The starting design was a nanobody of 117 residues, modelled against the anti-CRISPR protein AcrIIC3. Its effects on binding, like all the structures here, were inferred by computation and never observed.

Target: MSMKEHTKISPDTRRKVRKRDKDCCILCGRPWYLECAHYISRAQGGMGIPENLVMLCRDCHFKYDNGGYREEFKKYIRDYLNSTYKNWDEKKLVYDKYSWVGGSDED

Starting nanobody: EVQLVESGGGLVQPGGSLRLSCVGSGRTYDIIQMGWYRQAPGQEPEFLARISKNGVALYADSVKGRFTISRDLAKSTVYLQMDYLKPEDTAVYYCNALVRDESGPAWGQGTQVTVSS

Predicted structure:
């Protein structure tokens, strides 16, 4: 399996995250133009799992990915996810291709 | 369930200060995050500030540097310190909380803030 597949968000995962986050942007509370956003980006190997995902409105998602607000928003999102899951570990959110067993058919 | 009660609103002159309080009761341990919003007549509600369970604060650009959110865990209370108030800050101010295992946020009744000379 590739990094693209491990970082992709399944429909079931998207539904879980939307329900967890009460159909609202967790940063501003806006209930429209919602997107399911990676805490650790796909480009950095962030997996498409609920522990790495939050609902953000389009504006907050853009600011997180592309604006000067990234560190401020990251701090809040990290605390939100860490408060939501008991054994949340930021280091376990990144796809690690070296964890694959079998050696011969590595994807 | 969680009940929220805002207080501290009132009439203040431009440049003045107010401190809003939001006292929570009920299942306060289950509160995930608390926030402040405001709404002026004919406008959409505006996010102002939010504080996480562990005290991490986030502010809207419109109020950064003038408003400060804080909390007192022993009193289950969140505060909004509002400094350098402008007529544009006139609105009803609402506290809300996201509560574990509830379908939507709990809201207070709102407190009126009027900034006028």
């Amino acid at each position: 399996m590739s990094m693209k597949e491990h970082t992709k968000i399944s429909p079931d995962t998207r539904r879980k995250v939307r329900k967890r986050d009460k159909d609202c942007c967790i940063l501003c509370g806006r209930p429209w133009y919602l997107e399911c956003a990676h805490y650790i980006s796909r480009a950095q190997g962030g997996m498409g799992i609920p522990e790495n995902l939050v609902m953000l409105c389009r504006d907050c998602h853009f600011k997180y990915d592309n604006g000067g607000y990234r560190e401020e928003f990251k701090k809040y999102i990290r605390d939100y996810l860490n408060s939501t899951y008991k054994n949340w570990d930021e280091k376990k959110l990144v796809y690690d291709k070296y964890s694959w067993v079998g050696g011969s058919d590595e994807d | 369930e969680v009940q929220l009660v805002e207080s501290g609103g009132g009439l203040v002159q431009p440049g003045g200060s107010l401190r809003l309080s939001c006292v929570g009761s009920g299942r306060t341990y289950d509160i995930i995050q608390m926030g402040w919003y405001r709404q002026a007549p004919g406008q959409e509600p505006e996010f102002l500030a939010r504080i996480s369970k562990n005290g991490v604060a986030l502010y809207a650009d419109s109020v950064k540097g003038r408003f400060t959110i804080s909390r007192d865990l022993a009193k289950s209370t969140v505060y909004l310190q509002m400094d350098y108030l402008k007529p544009e800050d006139t609105a009803v101010y609402y506290c809300n909380a996201l509560v574990r295992d509830e379908s939507g946020p709990a809201w207070g009744q709102g407190t009126q803030v009027t900034v006028s000379s």

With each chain numbered sequentially, the binder's CDR2 lay along the target helix bearing E72, Y76 and D79. CDR1 met the target's Y76 and Y80, and CDR3 reached its loop residue K22. From the framework, F47, D61 and K64 engaged the target's C28, Y69 and E72, respectively. Each trial mutated the parent, meaning the best design so far.

## Trial 1: V56P and L58H

The binder's V56 packed against the target's K75, Y76 and D79, and L58 against its L27, E72, F73 and Y76. Following these mutations, the binder was predicted to bind far less tightly. No reliable pose emerged. Proline may have distorted CDR2, or polar histidine may have suited the greasy patch poorly.

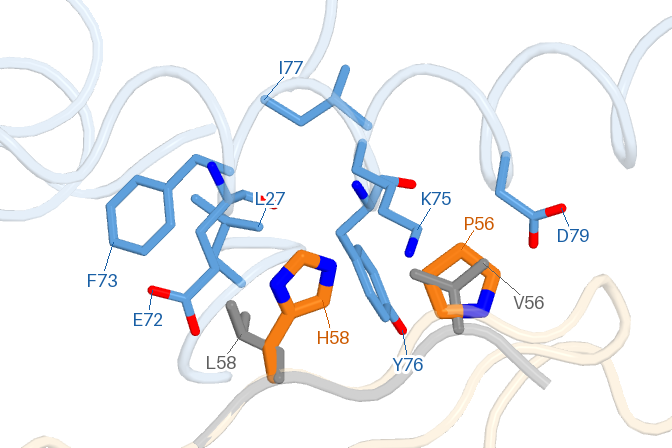
V56P and L58H overlaid on the parent's pose near target L27, F73 and Y76, with old side chains gray, new ones orange and target residues blue. Throughout, dashed lines are the polar contacts of just the one model drawn; the discussion ignores those that don't recur across predictions.

## Trial 2: S52T and L98Q

S52 touched the target's Y76 and hydrogen-bonded to its D79, while L98 rested on its K22. The variant was a keeper, predicted to bind better, and became the parent. T52 kept the bond and added packing against D79. Q98 hydrogen-bonded to the target's Y80 and R20 backbone, although binder R50 lost a backbone bond to target L27. Either threonine's extra methyl or glutamine's amide could have helped.

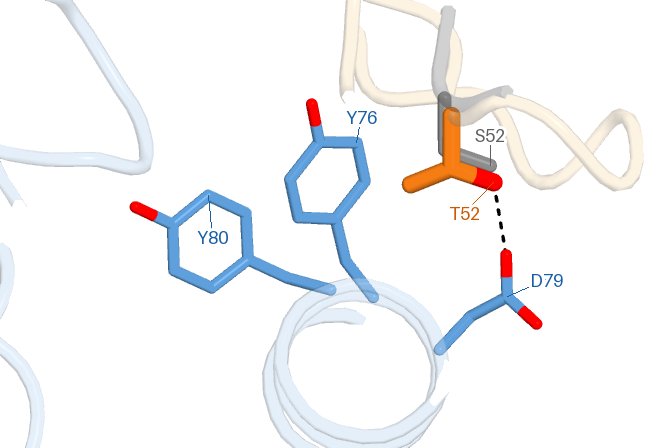
S52T beside target Y76, D79 and Y80.

## Trial 3: R50W

R50 now hydrogen-bonded to the target's I26 backbone and lay against its Y76. In the prediction, the variant performed far worse than the parent. It found no dependable pose, perhaps because a rigid indole could not follow arginine's slender path to the backbone.

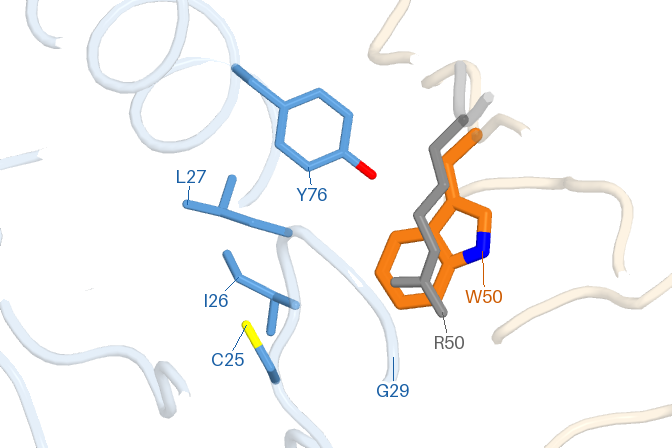
R50W near target I26, L27 and Y76.

## Trial 4: V99S

V99 only grazed the target's K22. The variant's modelled binding outperformed the parent's, and S99 was carried forward. Serine also just grazed K22, but neighbouring Q98 now packed against it. The benefit may have been indirect, through a resettling of CDR3.

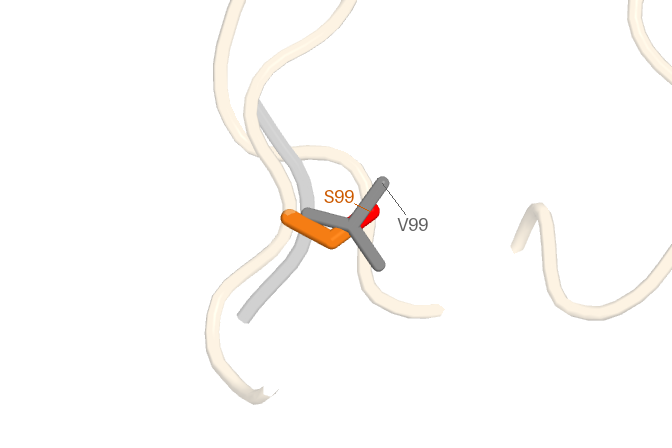
V99S, with no target residue close enough to draw.

## Trial 5: V56T and Q98G

V56 sat on the target's K75, Y76 and D79, while Q98 packed on its K22 and bonded to its Y80. The computed change in binding was a decrease. T56 kept its packing and added a hydrogen bond to D79, but G98 made no lasting contact. Losing glutamine's side chain was the likelier cost, though it was not tested alone.

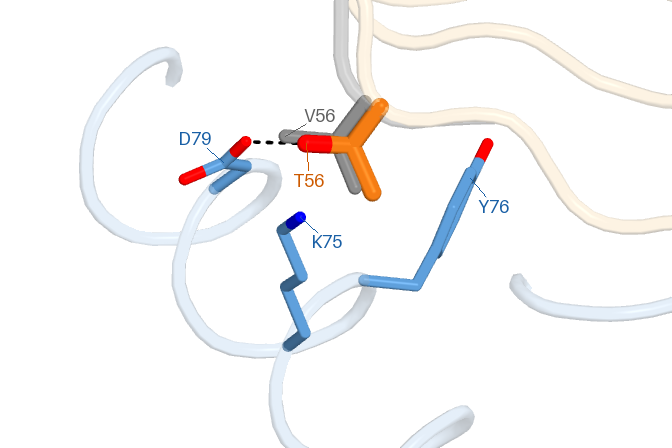
V56T against target K75, Y76 and D79.

## Trial 6: Q33L and T52N

Q33 hydrogen-bonded to the target's Y76 and touched its Y80, while T52 packed on Y76 and bonded to D79. Put simply, the pair was predicted to make the binder stick far less tightly. No convincing pose remained. Leucine cannot form glutamine's bond, and asparagine places its polar atoms differently from threonine, so either could have been responsible.

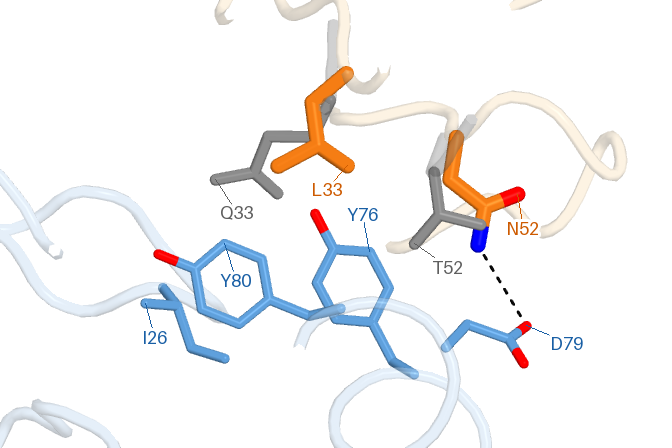
Q33L and T52N near target Y76, D79 and Y80.

## Trial 7: S103P and P105Y

S103 brushed the target's K22, and P105 packed against it. With these mutations, the binder was expected to bind more tightly, and both entered the parent. P103 stayed peripheral, while Y105 covered the target's K22 and C24. Elsewhere, binder N54 gained a bond to target S83, and Q98 regained one to the R20 backbone. Tyrosine's broader surface or proline's stiffening of CDR3 could explain the gain.

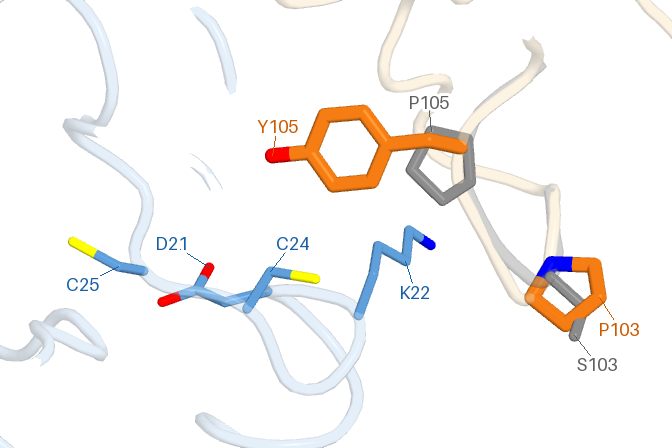
S103P and P105Y by target K22 and C24.

## Trial 8: N54G and V56T

N54 hydrogen-bonded to the target's D79 and S83, and V56 packed on its K75, Y76 and D79. The predicted verdict was no real gain or loss, so the parent stayed. G54 hardly reached the target, but T56 bonded to D79 through both backbone and side chain, possibly compensating. Threonine's tolerance here pointed further toward Q98G in trial 5.

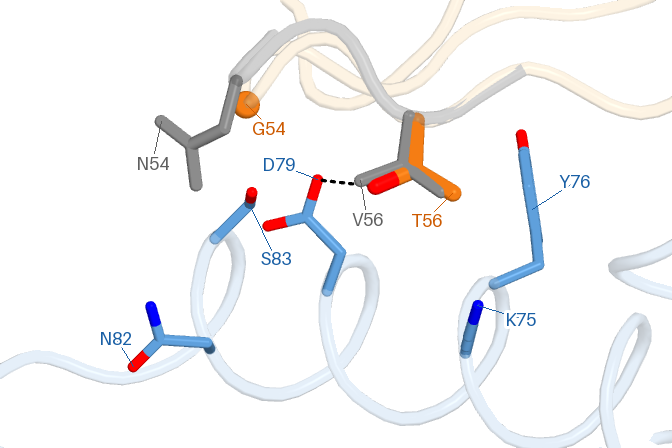
N54G and V56T near target Y76, D79 and S83.

## Trial 9: L58A and R100Y

L58 lay among the target's L27, E72, F73 and Y76, while R100 hydrogen-bonded with its K22 and the backbone of its S83 and T84. Against the target, the modelled variant did far worse than the parent. A58 reached only Y76, and Y100 merely skimmed K22 and T84. Hydrophobic packing and polar anchoring were lost together, and both plausibly mattered.

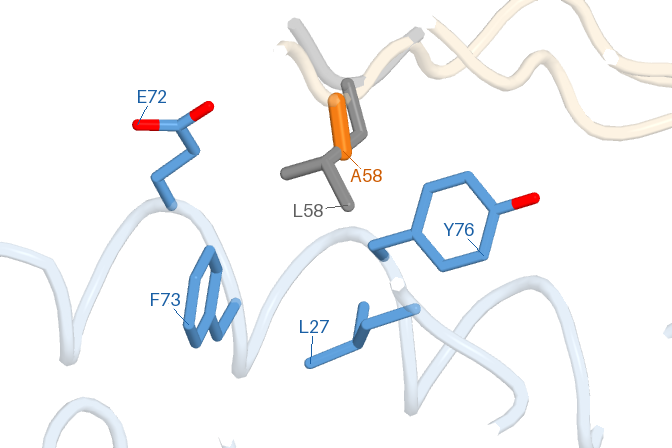
L58A facing target L27, E72, F73 and Y76.

## Trial 10: N54S and Q98L

N54 bonded to the target's D79 and S83. Q98 bonded to its R20 backbone and Y80, and packed on K22 and Y80. The variant's predicted binding fell short of the parent's. S54 kept only the D79 bond, and L98 only the K22 packing. Both replacements of Q98 had now accompanied a decline, suggesting that its amide mattered, though neither was made alone.

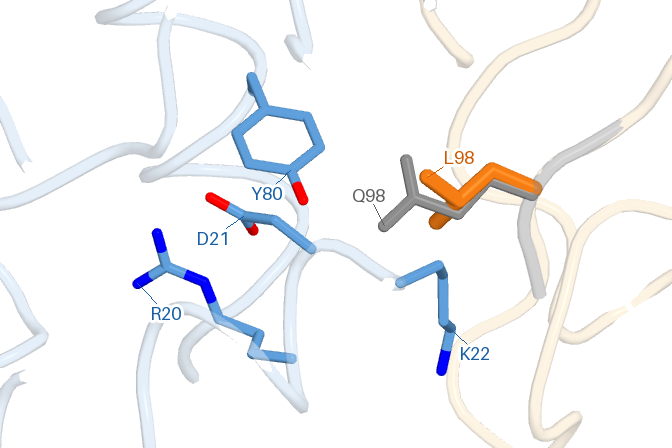
Q98L near target R20, K22 and Y80.

## Trial 11: G104Q

G104 scarcely met the target's K22. Computed binding showed essentially no change, and the parent was retained. Glutamine made no more contact than glycine, probably because this position lay at the rim of the interface.

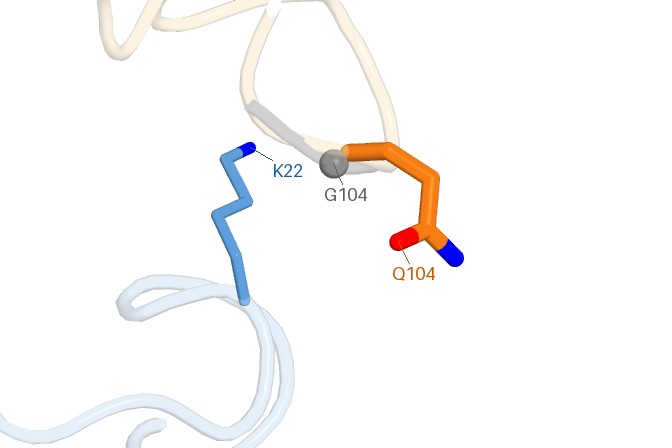
G104Q near target K22.

## Trial 12: I32F and V56I

I32 packed on the target's Y80, and V56 on its K75, Y76 and D79. In short, the variant was predicted to hold the target far less tightly. Both larger residues kept the same partners, and binder E102 gained a salt bridge to target K22. However, the binder's R50, N54 and Q98 lost contacts with the target's L27, S83 and R20, respectively. Added bulk may have nudged a close-fitting interface apart.

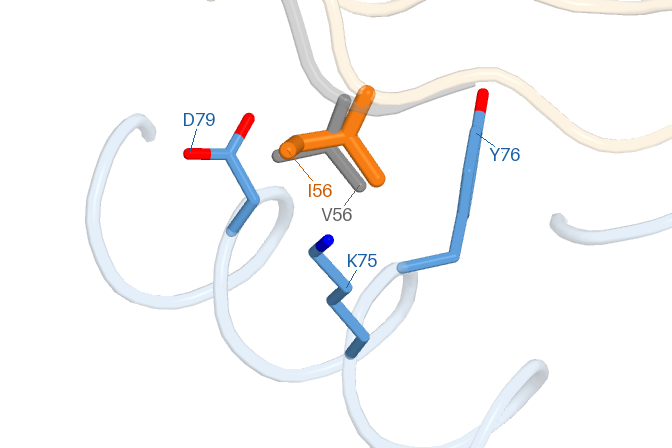
V56I against target K75, Y76 and D79.

## Trial 13: V56D and G104W

V56 rested on the target's K75, Y76 and D79, while G104 lay just within reach of its K22. After these mutations, much weaker binding was expected. The model settled on no trustworthy pose. Aspartate beside the target's D79 would invite charge repulsion, though the bulky tryptophan could also have interfered.

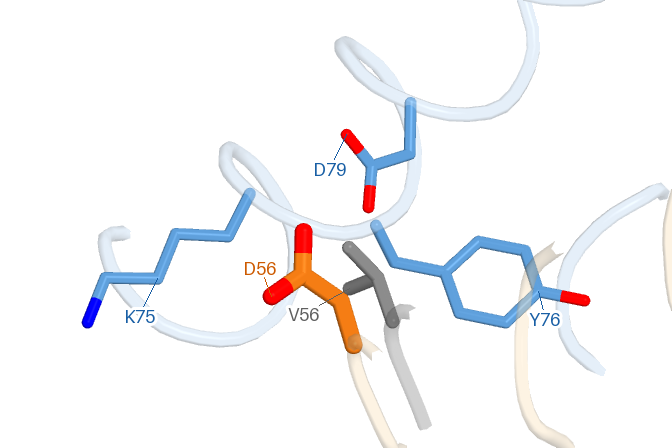
V56D near target K75, Y76 and D79.

## Trial 14: T52Y and A57L

T52 packed on the target's Y76 and D79 and bonded to the latter, while A57 grazed Y76. This variant was dropped, with far worse predicted binding. Its placement was uncertain. Tyrosine was probably too large for a site that had accommodated serine and threonine, but leucine's share was unknown.

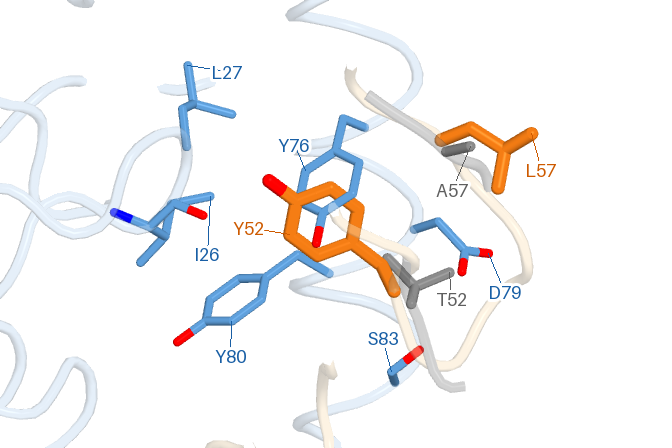
T52Y and A57L overlaid on the parent's pose near target Y76, D79 and Y80.

## Trial 15: K53A

K53 leaned on the target's S83. The variant was predicted to perform on par with the parent, which stayed. Alanine made only glancing contact with the target's D79 and S83, so lysine's length and charge apparently contributed little.

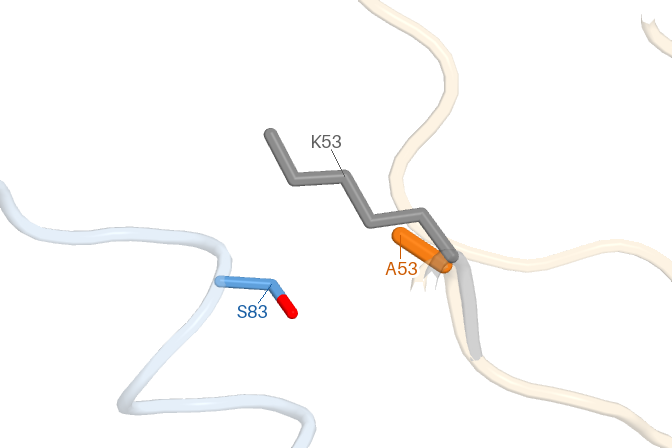
K53A beside target S83.

## Trial 16: N54G

N54 packed on the target's D79 and bonded to both D79 and S83. The variant's modelled binding roughly matched the parent's, and the mutation was not kept. G54 bonded to D79 through its backbone, and binder T52 gained packing on target Y80. The asparagine side chain thus seemed dispensable even without V56T.

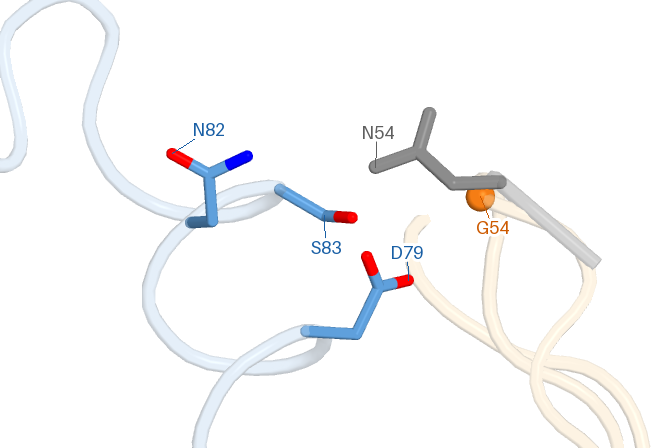
N54G near target D79, N82 and S83.

## What the predictions favor

The best design came from trial 7 and carried S52T, L98Q, V99S, S103P and P105Y. It had a confidently modelled interface and was predicted to bind far better than the start.

Final nanobody: EVQLVESGGGLVQPGGSLRLSCVGSGRTYDIIQMGWYRQAPGQEPEFLARITKNGVALYADSVKGRFTISRDLAKSTVYLQMDYLKPEDTAVYYCNAQSRDEPGYAWGQGTQVTVSS

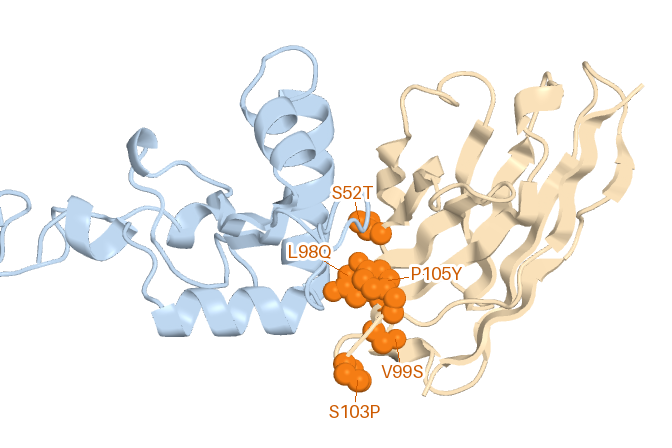
The final complex, with the target pale blue, the binder pale orange and side chains that differ from the start as orange spheres.

The predictions favor a close fit around the target's Y76 and D79. On the binder, that means a small hydroxyl residue at 52, valine or similarly sized threonine at 56, and leucine at 58 for the target's L27 and F73. Q33 supplies a bond to target Y76, and R50 reaches the backbone of target I26.

In CDR3, they favor glutamine at 98 to bridge the target's R20 and Y80, serine at 99, arginine at 100, and P103 together with Y105, whose ring covers target K22 and C24. Binder positions 53, 54 and 104 tolerated alanine, glycine and glutamine, respectively, without gain.

They disfavor tryptophan at binder position 50. Less certainly, because these mutations came in pairs, they also disfavor extra bulk at 32, 52 or 56, proline or negative charge at 56, a smaller or polar residue at 58, and loss of the hydrogen-bonding side chains of Q33, Q98 or R100.